# Mutations in a minibinder against a four-helix bundle copper-binding protein

The starting design was a 77-residue helical minibinder, modelled against a four-helix bundle copper-binding protein from Bacteroidota.

Target: MMVKCIQLDRQCAVICFAAAQLMSIGGEHASHLCEECAEICEACAVECGKHSNEHCKKCAEACKKCAEVCRSMTKVAA

Starting design: SRRDQRRLLRLIDEAIEALAAGDKRRAERAARRFERVIERAIRREPGLAEYYSILATIFLGGFEAGMNTVDILEALR

The binder lay across the target's helices using its own helices 1 and 3. On helix 1, L9, I12, I16 and L19 covered a patch around target F17, A20, Q21 and I25, while D13 hydrogen-bonded to target Q21. Helix 3 ran from Y51, I54 and L55 at target M23, through I58 among target C16, C66 and C70, to A65, N68 and I72 near target A13, D9 and I6.

All structures and outcomes were computed, with no laboratory measurement. Each round mutated the template, meaning the best design so far. Mutations always refer to binder residues.

## Round 1. I16L

Versus the template, the I16L variant was predicted to be about as good a binder. Both isomers rested against target F17, suggesting that this aromatic ring accepts either aliphatic shape. The starting design remained the template.

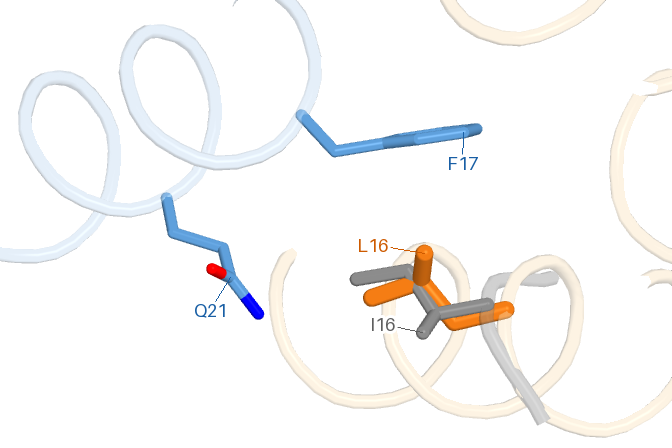
I16L beside target F17 and Q21, with the old side chain gray, the new one orange and target residues blue. Dashes in these pictures mark polar contacts in a single prediction; the text follows the consensus of the predictions, so the two can differ.

## Round 2. L73A

Bearing L73A, the binder was predicted to bind with essentially unchanged strength. L73, late in helix 3, had no consistent target contact, so there was probably little to lose. Alanine grazed target I6, which binder T69 now also contacted. The mutation was not kept.

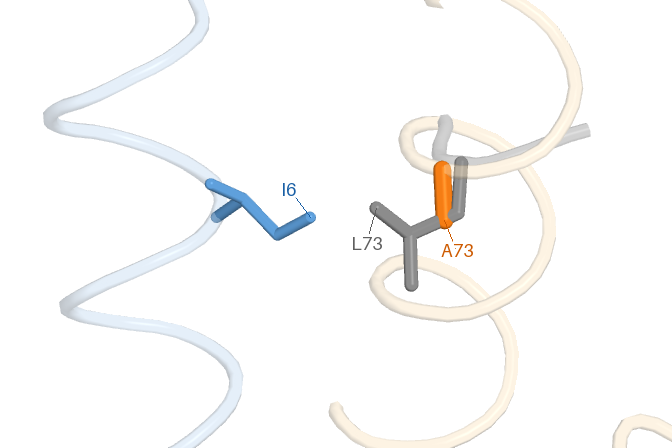
L73A near target I6.

## Round 3. L60Y and L73F

With L60Y and L73F, the modelled complex formed about as readily. Tyrosine, like leucine, only brushed target A62. F73 reached target I6, but this added hydrophobic contact at the rim came with no evident gain. Neither mutation was retained.

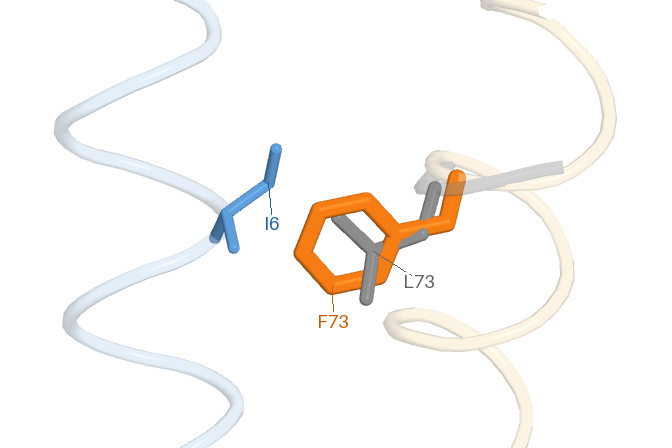
L73F near target I6.

## Round 4. L9S and L55E

Introduced together, L9S and L55E had no appreciable effect on predicted binding. Serine exchanged the packing of L9 against target Q21, S24 and I25 for hydrogen bonding to Q21. E55 preserved the contacts with target A20 and M23 and hydrogen-bonded to target S24, which binder Q5 also settled against. Polar bonds may have offset the lost hydrophobic surface. The template was unchanged.

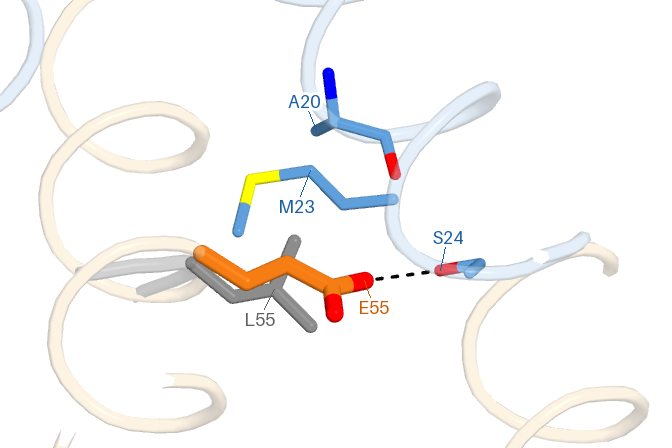
L55E with target A20, M23 and S24.

## Round 5. N68T

N68T appeared inconsequential for predicted binding. N68 sat among target D9, H55, C56 and C59 and hydrogen-bonded to D9. Threonine kept those neighbours but bonded to the H55 backbone instead, so another small polar residue seemed an adequate substitute. N68 was retained.

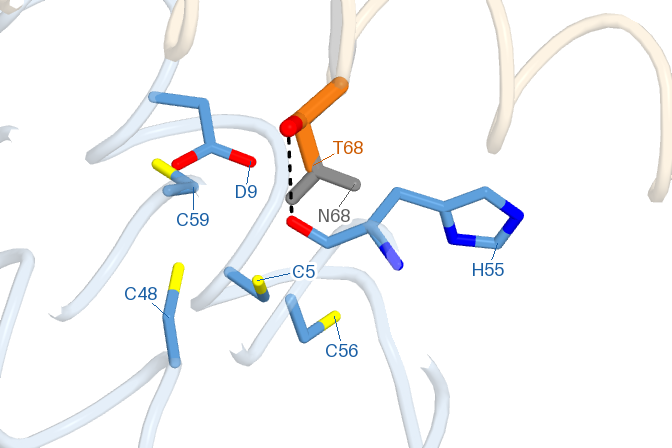
N68T among target D9, H55, C56 and C59.

## Round 6. I72R

Compared with the template, the I72R variant was expected to bind about equally well. I72 lay against target M2 and I6, whereas arginine lay against C5 and I6. Its aliphatic stem plausibly stood in for isoleucine at this end of the interface. It was not adopted.

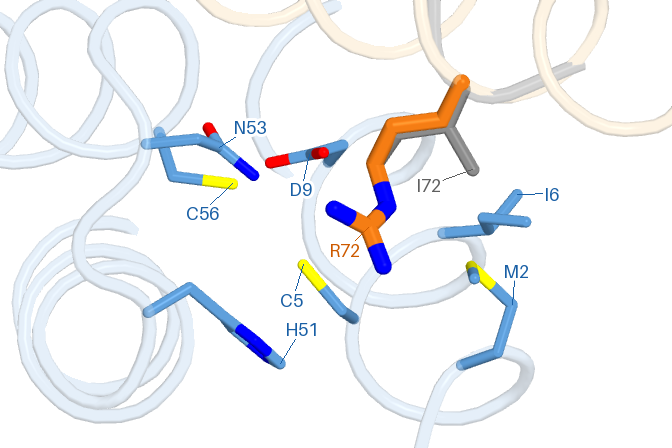
I72R near target M2, C5 and I6.

## Round 7. L55F and I72F

Carrying L55F and I72F, the binder was predicted to bind less strongly. F55 contacted target A20 and S24 but lost M23, as did binder I54. F72 exchanged target M2 for C5 and C56, while binder N68 lost its packing against C56. Either rigid ring may have displaced useful contacts, and both were discarded.

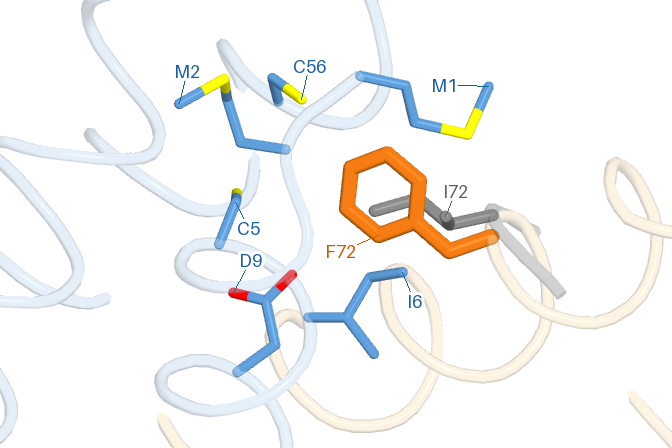
I72F near target M2, C5, I6 and C56.

## Round 8. E64H and D71E

Upon E64H and D71E, the modelled complex formed more readily. H64 touched target K58 and A62, as glutamate had. E71 stayed against target H55 without the hydrogen bond made by D71, and binder I72 gained target C5. In this design, binder N68 also hydrogen-bonded to target H55 and the C56 backbone. The end of helix 3 may have seated better, although neither mutation could be credited separately. The double mutant became the template.

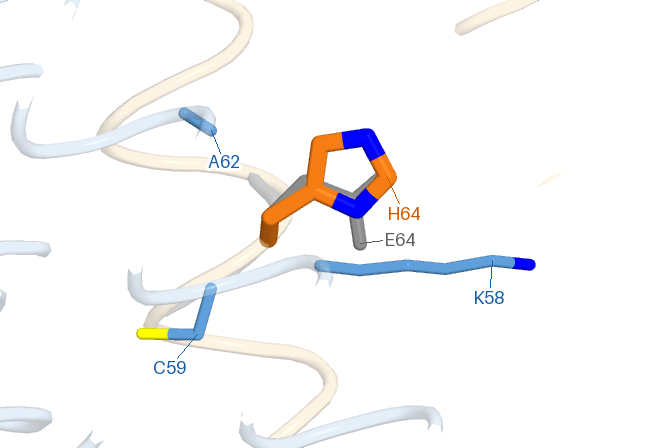
E64H with target K58, C59 and A62.

## Round 9. N68R and T69E

When introduced into this template, N68R and T69E impaired predicted binding. R68 formed a salt bridge with target D9, and E69 formed one with target R10. However, the hydrogen bonds from N68 to target H55 and C56 disappeared, as did the contact between binder I72 and target C5. Arginine extended to target C5 and C48 and may have been too long for the site, despite the complementary charges. The pair was dropped.

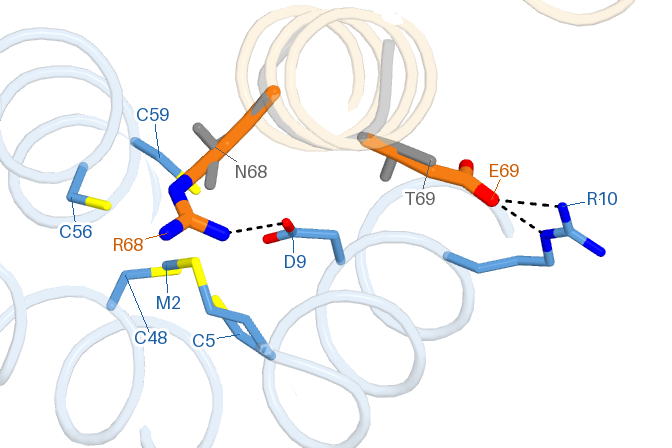
N68R and T69E with target C5, D9, R10, C48 and C56.

## Round 10. Q5R

Q5R appeared beneficial to predicted binding. Early in helix 1, glutamine had only skimmed target S24, whereas arginine lay against it. No salt bridge appeared, so the longer side chain probably helped by covering the edge of the interface. Q5R joined E64H and D71E in the template.

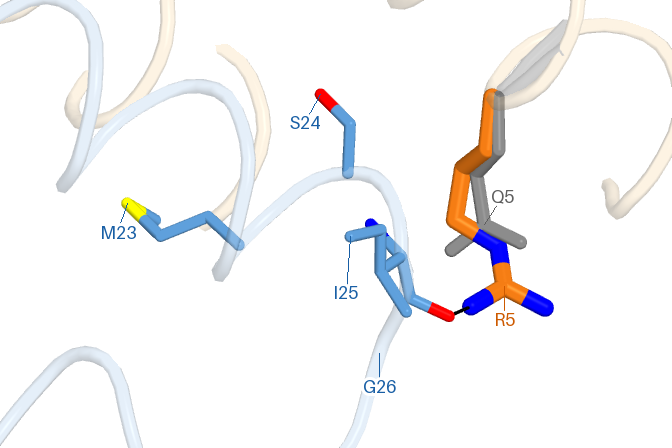
Q5R beside target M23, S24, I25 and G26.

## Round 11. A65N

Versus the template, the A65N variant was predicted to be a far weaker binder. Alanine fitted against target D9, C12 and A13. Asparagine additionally reached target C59 but gained no hydrogen bond, and binder N68 lost its bond to the target C56 backbone. The space was probably too tight for a larger, polar group. A65 was retained.

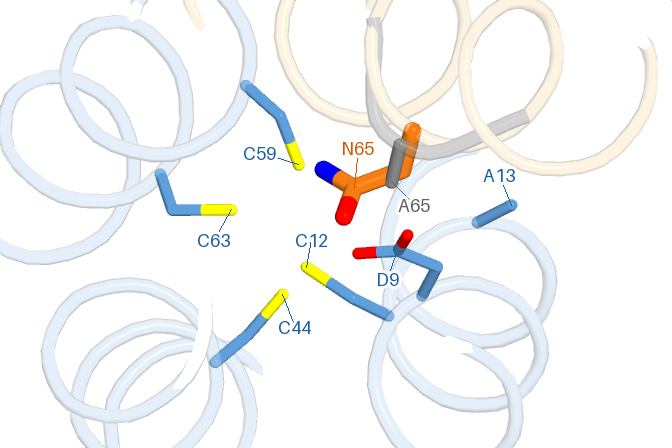
A65N among target D9, C12, A13 and C59.

## Round 12. I12H and N68R

Bearing I12H and N68R, the binder was expected to bind much less strongly. H12 kept target F17 and Q21 and hydrogen-bonded to the F17 backbone, but lost A20. R68 again paired with target D9 at the expense of the bonds to H55 and C56. Its recurrence in weakened variants made arginine suspect, although it was never tested alone and histidine may have contributed. Neither was kept.

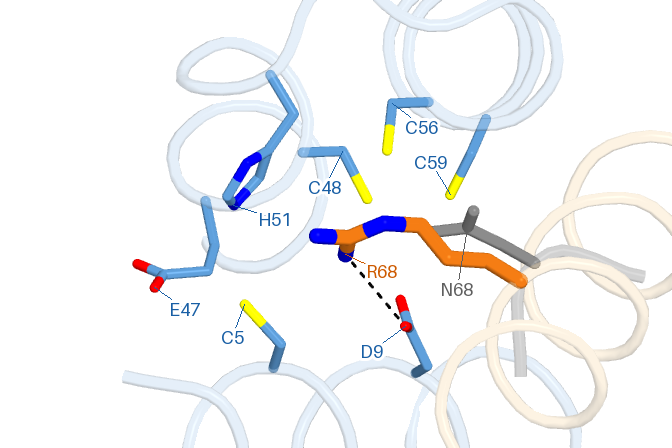
N68R among target C5, D9, C48, C56 and C59.

## Round 13. L55F and L76N

With L55F and L76N, the modelled complex formed less readily. As in round 7, F55 shifted from target M23 to S24 and binder I54 also lost M23. Binder L9 additionally lost target I25. L76N gave up only a marginal contact with target I6, making phenylalanine the likelier, though unproven, cause. The template stood.

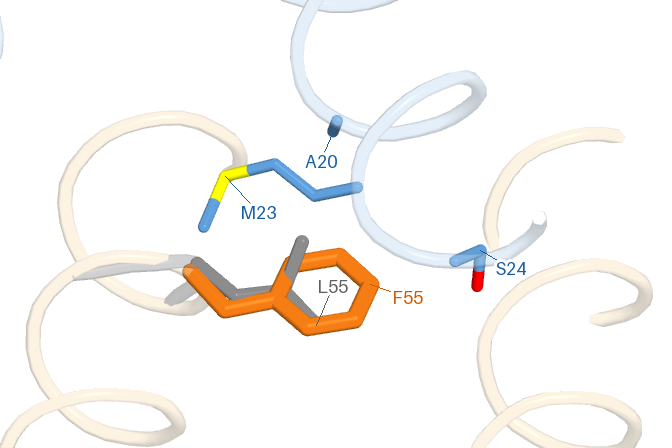
L55F with target A20, M23 and S24.

## Round 14. L8Y and E71A

Introduced together, L8Y and E71A left predicted binding about the same. Y8 leaned on target S24, which leucine had scarcely reached, and A71 still touched target H55. The carboxylate at position 71 thus seemed dispensable, unless tyrosine compensated for its loss. Neither mutation was carried forward.

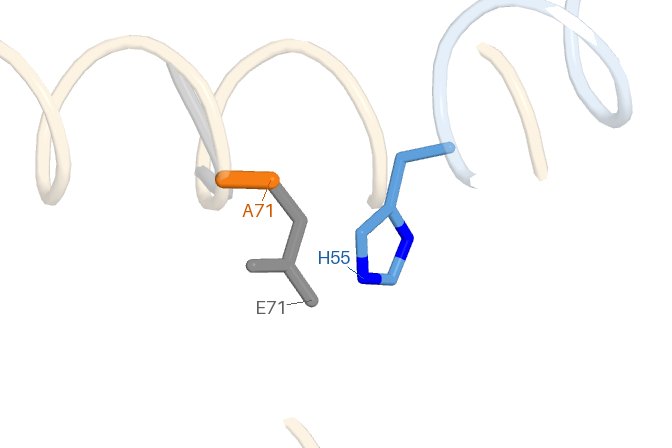
E71A beside target H55.

## Round 15. I12T

I12T appeared neutral for predicted binding. Threonine, β-branched like isoleucine, kept target F17 and Q21 but no longer reached A20. Losing A20 was therefore unlikely by itself to explain round 12. I12 remained in the template.

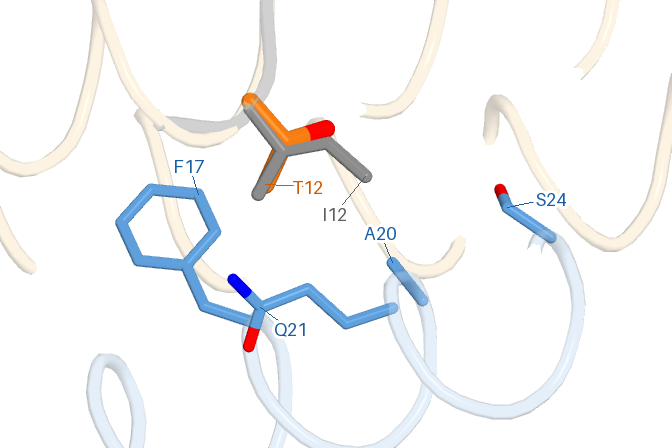
I12T with target F17, A20, Q21 and S24.

## Round 16. G61E

Relative to the template, the G61E variant was predicted to be a much weaker binder. G61, midway along helix 3, lightly touched target C12, C16, A62, C63 and C66. Glutamate pressed into all of these and hydrogen-bonded to the C63 backbone, but binder I58 lost target V69 and binder N68 lost C56. A charged side chain in this largely nonpolar cysteine cluster probably wedged the helices apart. G61 was retained.

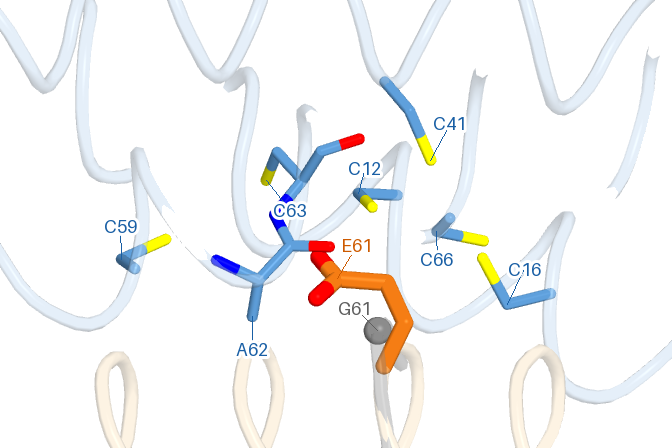
G61E among target C12, C16, A62, C63 and C66.

## Final design

The best design was the round 10 template, carrying Q5R, E64H and D71E. It was predicted to bind far better than the starting design, with a confidently modelled interface.

Final design: SRRDRRRLLRLIDEAIEALAAGDKRRAERAARRFERVIERAIRREPGLAEYYSILATIFLGGFHAGMNTVEILEALR

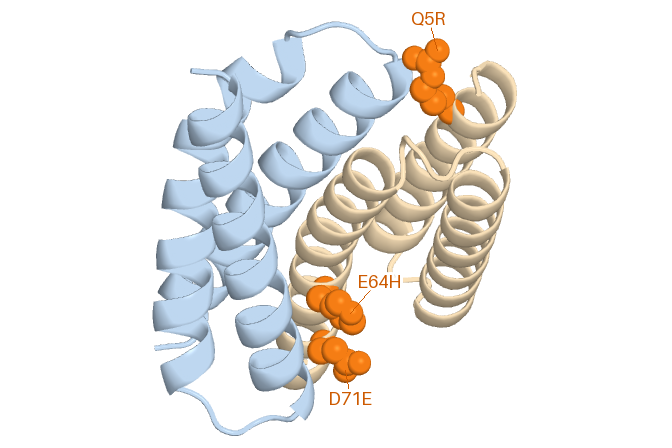
The final complex, with the target pale blue, the binder pale orange and side chains that differ from the start as orange spheres.

## What the target wants from a binder

The predictions favored a close-lying helix 3, with tiny residues at binder positions 61 and 65 facing the cysteine-rich surface and a compact hydrogen-bonding residue, asparagine or threonine, at 68. Binder Y51, I54, I58 and F59 supplied hydrophobic contacts around target M23, C16 and F17, although they were never varied. Position 55 seemed to need a flexible side chain that preserved contact with target M23.

On helix 1, modest branched residues at 12 and 16 suited target F17, and arginine at 5 was favored beside target S24. H64 and E71 were favored as a pair, while position 73 accepted small and large residues alike.

The predictions argued most strongly against glutamate at 61 and asparagine at 65 and, on evidence from double mutants only, against arginine at 68 and phenylalanine at 55. New salt bridges or hydrogen bonds did not rescue variants that appeared to disturb the close fit of the helices.